Designing a nanobody against a Bacillota cytoplasmic protein

How can a binder grip a surface that mixes charged, water-loving loops with oily strands? This site, on a cytoplasmic protein from Bacillota, sets aspartates beside leucines and aromatic rings, and any polar group stripped of water needs a new partner. All structures and binding effects here are computed, not measured.

Target sequence: MKIRDLLPIGSIVRLKDGEKRLMINGIMQSDASGDGKEYNYLGILYPEGHIGDQFQYLFNHEDIKEIVFRGYEDIERTEFLDKLTKLYEQ

Starting nanobody: QVQLVESGGGLVQAGGSLRLSCAASGSVSSIYKMGWYRQAPGKQRDFLAVIYIDGSTNYADSVKGRFTISRDNAKNTAYLQMNSLKVEDTAVYYCAATLEKYRRSAYWGQGTQVTVSS

Predicted complex (target, then binder):
């Protein structure tokens, strides 16, 4: 998955194994206390927002079955993704 | 609702082996993944190994080839076989389990001390 092709933060999605909608509020997340993997997305419950660490979800683009809403995109985001791409893909 | 209990820790000479067990109890229908971690005094907790419900695994580079994770789904138990132990492996070893595939949070055990002497 190329970083430039990731969904923007604020996107609302449903995962293949669930009905609850999640809002993406982070990308390219690794958790030193997790399973040693890096994930494309960190999500929180929609519409509740951040209501505690126990309601955070890590997943990849292939885990998404539906994009309910695609978040905001602009030149500032494009420039950030360019920087991030240099750190990860090269 | 779910409790994890590690066992099998202790004192061992460098070059030796130990097998850790982590048994999950309580109202447990299935466990998506189980993992092993360790923490030495004054250091951050380190990821070691994880095993998923489908049997797939992932290992930290520092233990690859020396440590093997396995699980018995019928017993809701994970195992960590530790071979060729080094003094640097001295730490408290923790087990964690995530019941649901995507959830970031996990249940954690109390830890078991492993001490490797030269």
């Amino acid at each position: 998955m190329k970083i430039r092709d990731l969904l923007p933060i604020g996107s609302i999605v449903r995962l293949k194994d669930g009905e609850k909608r999640l809002m993406i509020n982070g990308i390219m997340q690794s958790d030193a206390s997790g399973d040693g993997k890096e994930y494309n997305y960190l999500g929180i419950l929609y519409p509740e927002g951040h209501i505690g660490d126990q309601f955070q979800y890590l997943f990849n683009h292939e885990d998404i079955k539906e994009i309910v809403f695609r978040g905001y995109e602009d030149i500032e985001r494009t420039e950030f993704l360019d920087k991030l791409t240099k750190l990860y893909e090269q | 609702q779910v409790q994890l209990v590690e066992s099998g820790g202790g004192l061992v000479q460098a070059g030796g082996s130990l097998r850790l067990s982590c048994a999950a109890s309580g109202s447990v229908s299935s466990i998506y993944k189980m993992g092993w971690y360790r923490q030495a005094p004054g250091k951050q907790r380190d990821f070691l190994a994880v095993i998923y419900i489908d049997g797939s695994t992932n290992y930290a580079d520092s233990v690859k080839g020396r440590f093997t994770i396995s699980r018995d789904n019928a017993k809701n138990t994970a195992y960590l076989q530790m071979n060729s132990l080094k003094v640097e492996d001295t730490a408290v070893y923790y087990c964690a389990a995530t019941l649901e595939k995507y959830r970031r949070s996990a249940y954690w055990g109390q830890g078991t001390q492993v001490t490797v002497s030269s």

Numbering is sequential along each chain, not an antibody scheme. Changes are always in the binder, and the residues it touches are the target's. Each mutant is built on and compared with the current lead, initially the starting nanobody.

1. What happens to predicted binding with p.Lys101Gly, which alters a CDR3 lysine salt-bridged to target Asp17? It probably deteriorates sharply. No reliable binding pose emerges. Glycine removes the charge and adds flexibility, either of which could unsettle the loop.

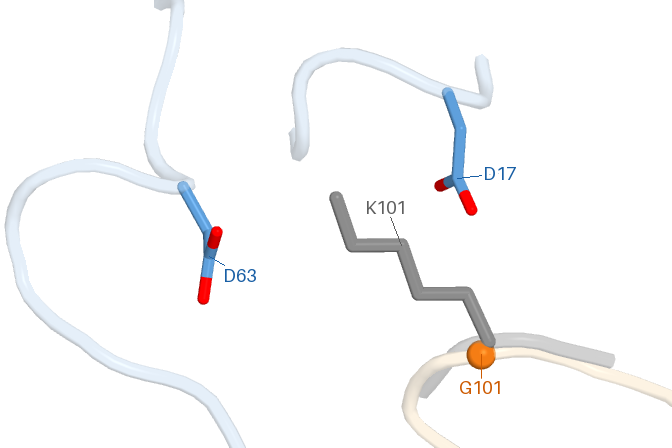
The p.Lys101Gly change near target Asp17 and Asp63, with the old side chain gray, the new one orange and target residues blue. Here and below, any dashes link polar atoms that lie close in one sampled model; the text goes by what most predictions agree on, which may be fewer bonds.

2. Is the CDR3 mutant p.Thr98Val/p.Arg104Leu/p.Ala106Arg predicted to bind more tightly or more loosely? Thr98 and Ala106 lack stable contacts, while Arg104 rests against target Leu42, Gln56 and Leu58 and pairs backbones with Gln56. The prediction is much looser binding. The complex cannot be modelled with confidence, and no single change can be blamed.

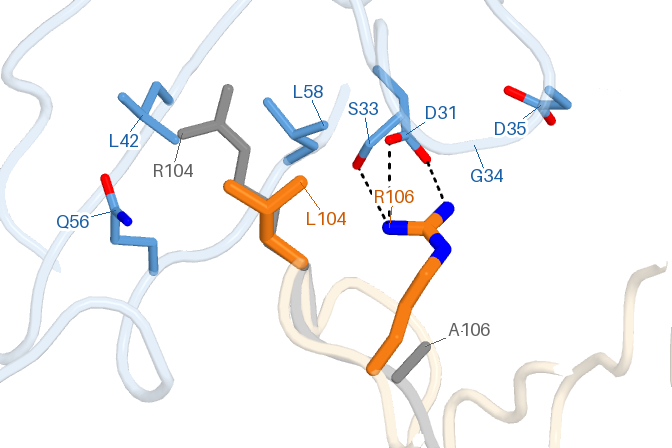
The p.Arg104Leu/p.Ala106Arg changes near target Asp31, Ser33, Leu42, Gln56 and Leu58.

3. Does p.Thr98Ile/p.Tyr102His/p.Arg104Lys undermine what the current lead does well? Besides the positions just described, it alters Tyr102, which touches target Leu15, Asp17, Tyr57, Phe59 and Asp63, hydrogen-bonds to Asp17 and pairs backbones with Leu58. No, it is predicted to build on it, and becomes the current lead. Ile98 reaches Asp31, His102 keeps the Asp17 bond and adds one to the Leu58 backbone, and Lys104 bonds to Gln29 and the Ala32 backbone. The added contacts may explain the gain, but the changes share the credit.

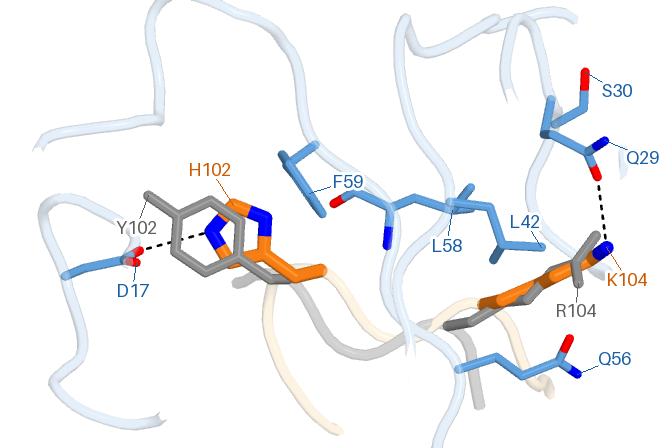
The p.Tyr102His/p.Arg104Lys changes near target Asp17, Gln29, Gln56 and Leu58.

4. Assume p.His102Trp/p.Arg103Ser/p.Lys104Trp, replacing those histidine and lysine side chains and an arginine that bonds to target Tyr57 and the Gln54 backbone. Is binding predicted to drop? No, it is expected to stay about level, and the current lead stands. Both tryptophans pack broadly, while Ser103 only grazes the target. Extra packing may offset lost hydrogen bonds.

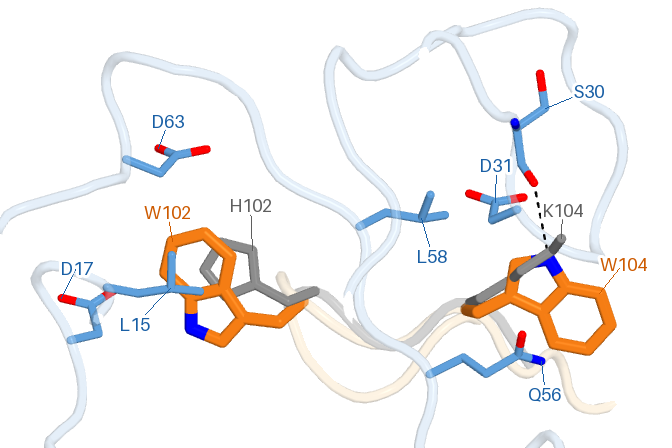
The p.His102Trp/p.Lys104Trp changes near target Leu15, Asp17, Asp31 and Leu58.

5. What happens with p.Tyr52Gly, in CDR2, where the tyrosine now only brushes target Asp35 and Lys37? Predicted binding stays about level, so the change is not kept. Glycine makes no lasting contact, suggesting that the ring contributes little here.

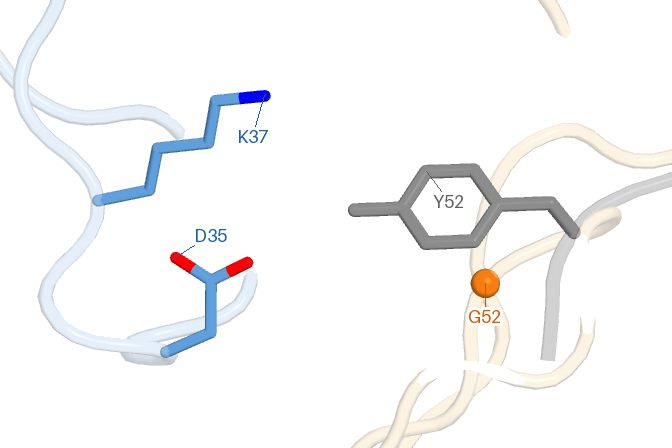
The p.Tyr52Gly change near target Asp35 and Lys37.

6. Is modelled binding tighter or looser with p.Lys104Gly, given that the lysine bonds to target Gln29 and lies against Gln56 and Leu58? It is predicted to be looser. Backbone bonds to Ala32 and Gln56 survive, but the side-chain contacts vanish, so backbone pairing alone seems insufficient.

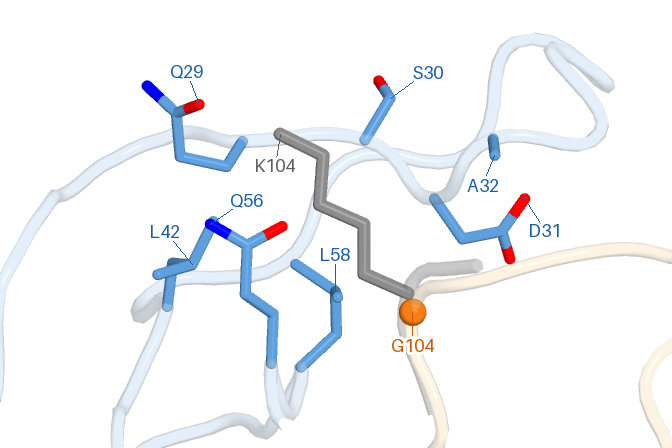
The p.Lys104Gly change near target Gln29, Ala32, Gln56 and Leu58.

7. Does p.Ala106Tyr undermine the fit of CDR3, whose alanine now sits against target Ala32 and Ser33? Yes, severely, by prediction. Tyrosine retains only Ser33, binder Ile98 loses Asp31, and binder Tyr37 loses its bond to the Ser33 backbone. The ring probably crowds this target loop.

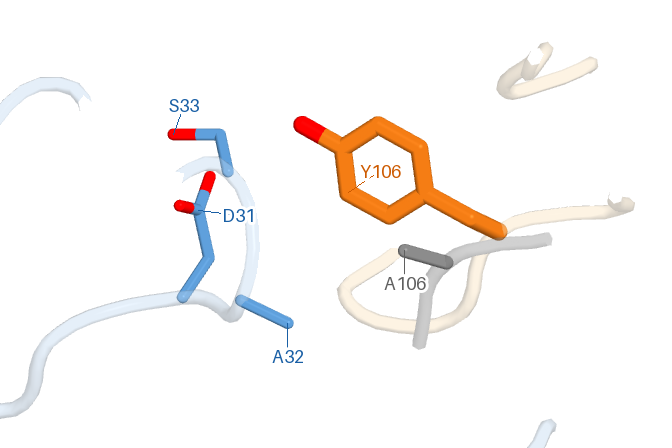
The p.Ala106Tyr change near target Asp31, Ala32 and Ser33.

8. Assume p.Lys33Asn/p.His102Arg/p.Arg103Met. Lys33, in CDR1, forms salt bridges with target Asp31 and Asp35, His102 bonds to Asp17, and Arg103 to Tyr57 and Gln54. Is binding expected to drop? Yes, the prediction is a drop. Arg102 gains salt bridges with Asp17 and Asp63, but Asn33 hardly reaches Asp31 and Met103 merely leans on Gln54. The losses apparently outweigh the gain.

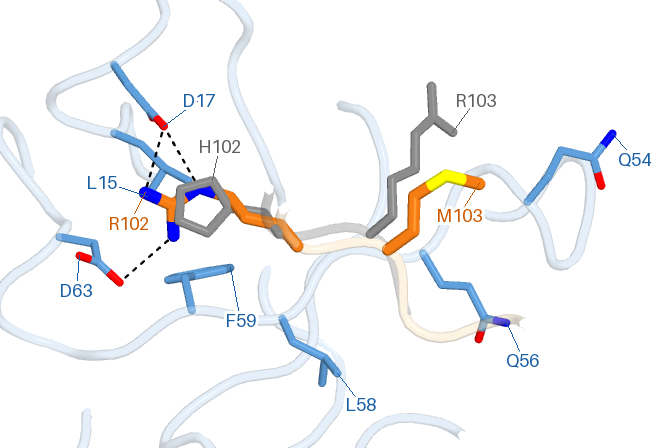
The p.His102Arg/p.Arg103Met changes near target Asp17, Gln54 and Asp63.

9. What happens when p.Lys104Leu replaces the lysine touching target Gln29, Gln56 and Leu58? Binding is expected to deteriorate. Leucine packs against Asp31, Leu42, Gln56 and Leu58 but cannot bond to Gln29. An entirely oily side chain may suit this partly acidic spot poorly.

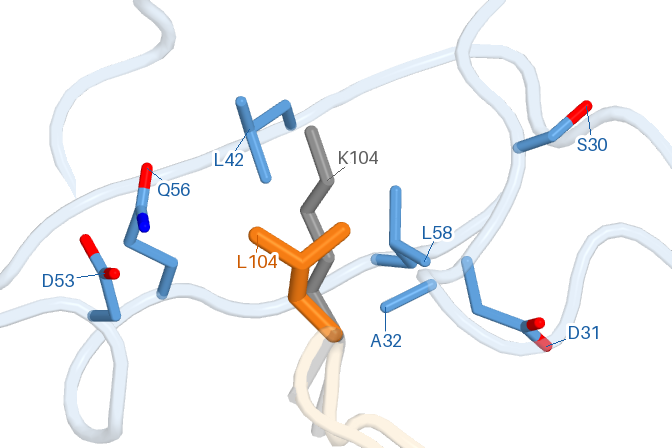
The p.Lys104Leu change near target Asp31, Leu42, Gln56 and Leu58.

10. Does p.Lys33Ile, at the lysine paired with target Asp31 and Asp35, tighten or loosen predicted binding? It is expected to loosen it. Isoleucine makes only glancing contact with Asp31, and the missing salt bridges are the likely cause.

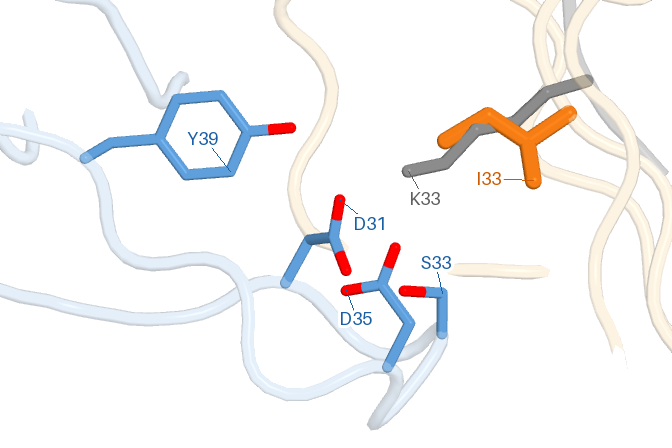
The p.Lys33Ile change near target Asp31 and Asp35.

11. Does p.Lys104Thr undermine the hold that the lysine has on target Gln29, Gln56 and Leu58? Yes, in the prediction it does. Threonine still touches Gln56 and Leu58 but loses the Gln29 bond and the backbone pairing with Gln56. Polarity without reach seems inadequate.

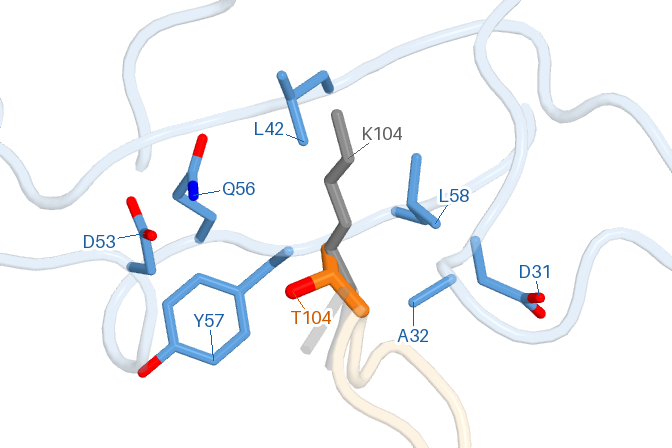
The p.Lys104Thr change near target Ala32, Gln56 and Leu58.

12. Assume p.Lys33His, again at the partner of target Asp31 and Asp35. Is binding predicted to drop? Yes, it is predicted to fall. Histidine lies against Asp35 without a salt bridge, and binder Ile98 loses Asp31. Being shorter and mostly uncharged, histidine is probably a poor substitute.

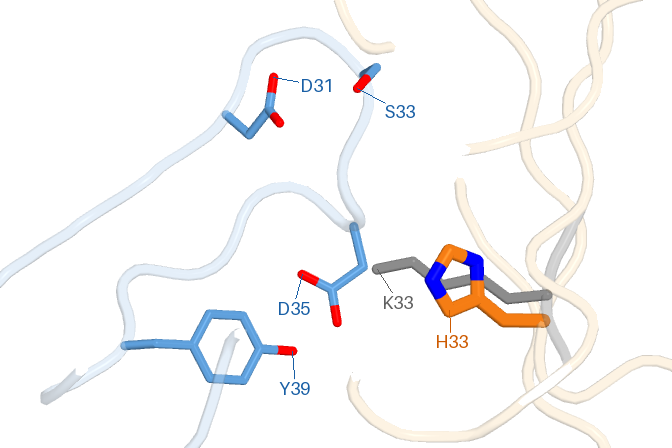
The p.Lys33His change near target Asp31 and Asp35.

13. What happens with p.Val50Glu/p.His102Gln/p.Arg103Lys? Val50, in CDR2, skims target Asp35, His102 bonds to Asp17 and Leu58, and Arg103 to Gln54 and Tyr57. Predicted binding deteriorates greatly, and no dependable pose is found. Glu50 might repel Asp35, but the changes cannot be separated.

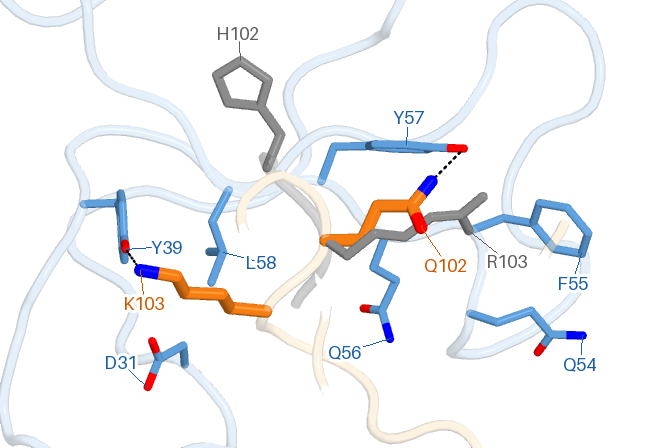
The p.His102Gln/p.Arg103Lys changes near target Gln54, Tyr57 and Leu58.

14. Is computed binding tighter or looser with p.His102Ile, where histidine touches target Leu15, Tyr57 and Asp63 and bonds to Asp17 and Leu58? Far looser, the prediction says. Isoleucine keeps only Tyr57 packing and the backbone pairing with Leu58. Branched and nonpolar, it seems to match neither the shape nor the acidity here.

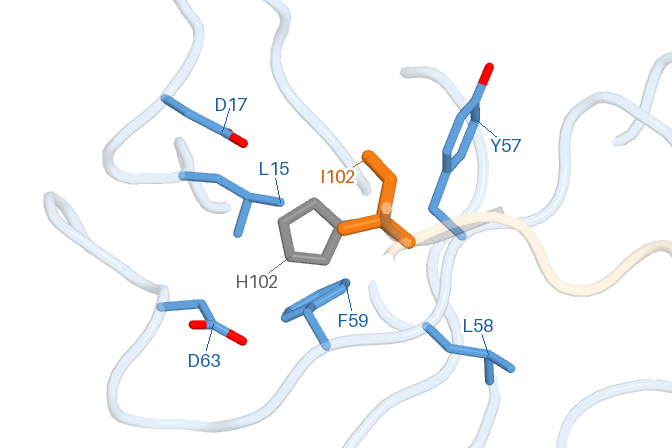
The p.His102Ile change near target Leu15, Asp17, Tyr57, Leu58 and Asp63.

15. Does p.Tyr52His/p.Ser105Gly/p.Ala106Pro undermine the current lead? Tyr52 brushes target Asp35 and Lys37, Ser105 skims Ala32, Asp53 and Gln54, and Ala106 sits against Ala32 and Ser33. Yes, a large loss is predicted. Gly105 makes new backbone bonds, but the binder shifts and its Lys33 loses its salt bridges. Adjacent glycine and proline may reshape CDR3.

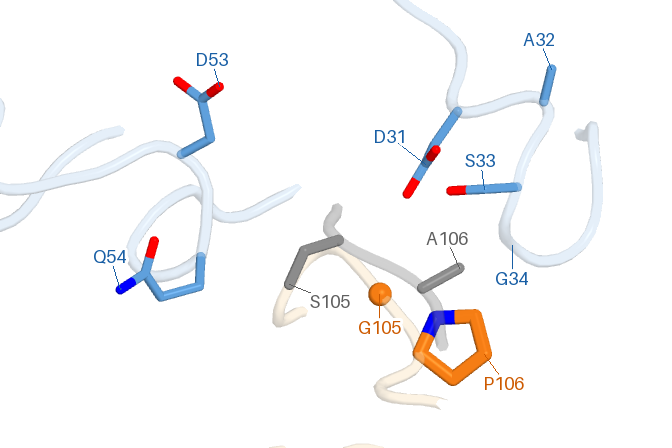
The p.Ser105Gly/p.Ala106Pro changes near target Asp31, Ala32, Ser33 and Gly34.

16. Assume p.Ser105Glu alone, at the serine skimming target Ala32, Asp53 and Gln54. Is binding predicted to drop? No, it is predicted to rise, making this the current lead. The longer glutamate settles against Gln54, although binder Lys104 loses its Gln29 bond. These contacts do not fully explain the gain.

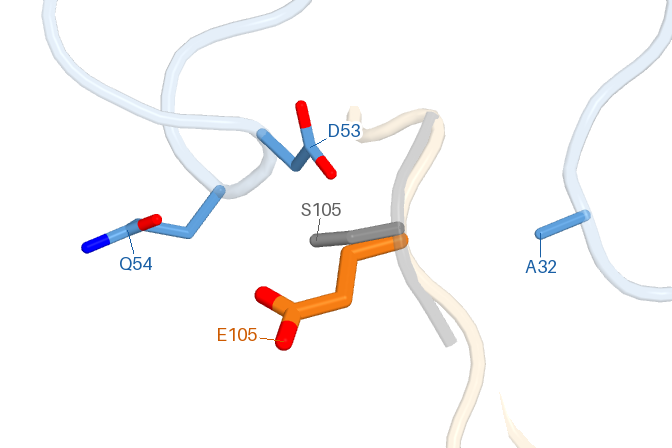
The p.Ser105Glu change near target Ala32, Asp53 and Gln54.

17. What happens with p.Lys104Arg, now that the lysine packs against target Asp31, Gln56 and Leu58? Binding is expected to improve, and this becomes the current lead. Arginine keeps those contacts, adds Leu42, and bonds to Gln29 and the Ser30 backbone. Its broad, hydrogen-donating tip likely reaches partners that lysine misses. Since this restores the starting residue, mutant 3 may owe its gain to its other changes.

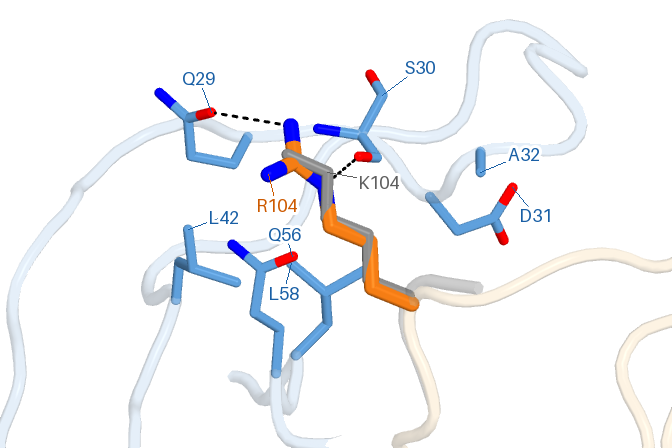
The p.Lys104Arg change near target Gln29, Ser30, Asp31 and Leu42.

18. In this new setting, does p.His102Ile tighten or loosen modelled binding? Histidine touches target Leu15 and Asp63 and bonds to Asp17 and Leu58. Binding is predicted to be much looser. Isoleucine again keeps only Tyr57 and the Leu58 backbone pairing, suggesting a local mismatch that the neighbouring changes cannot rescue.

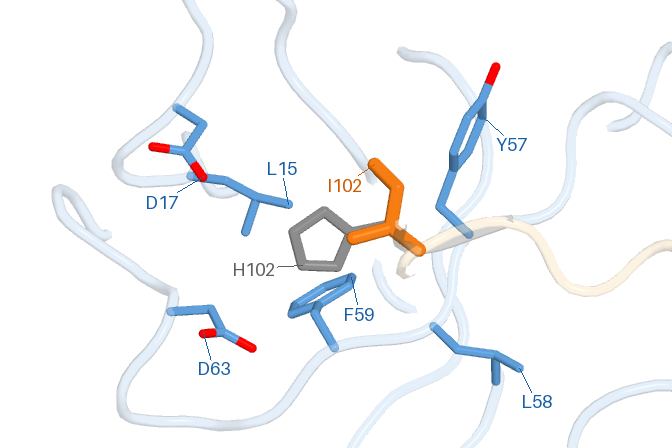
The p.His102Ile change near target Leu15, Asp17, Leu58 and Asp63.

The best design is mutant 17, which differs from the start by p.Thr98Ile/p.Tyr102His/p.Ser105Glu. It has a confidently modelled interface and is predicted to bind far better than the starting nanobody.

Final nanobody: QVQLVESGGGLVQAGGSLRLSCAASGSVSSIYKMGWYRQAPGKQRDFLAVIYIDGSTNYADSVKGRFTISRDNAKNTAYLQMNSLKVEDTAVYYCAAILEKHRREAYWGQGTQVTVSS

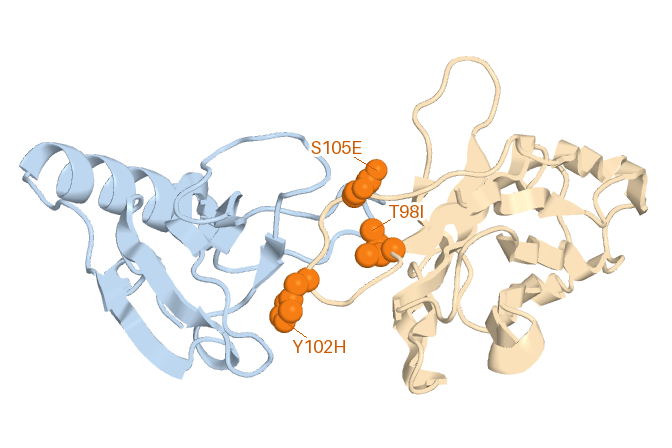
The whole final complex, with the target pale blue, the binder pale orange and side chains that differ from the start as orange spheres.

What does this target want? The predictions favor a CDR3 that pairs backbones with target Ala32, Gln56 and Leu58. At binder position 102 they favor a ring with a hydrogen-bond donor, notably histidine, beside target Leu15 and Asp17. At 104 they favor a side chain that both packs and donates hydrogen bonds, with arginine ahead of lysine. They also favor lysine at 33 facing the target's aspartates, lysine over glycine at 101, small alanine at 106 and glutamate at 105. Binder Ile98 and Arg103, and framework Tyr37, Phe47 and Trp108, complete the interface, though none is tested alone.

The predictions disfavor losing the charge at binder position 33, isoleucine at 102, short or purely oily side chains at 104, and a bulky ring at 106.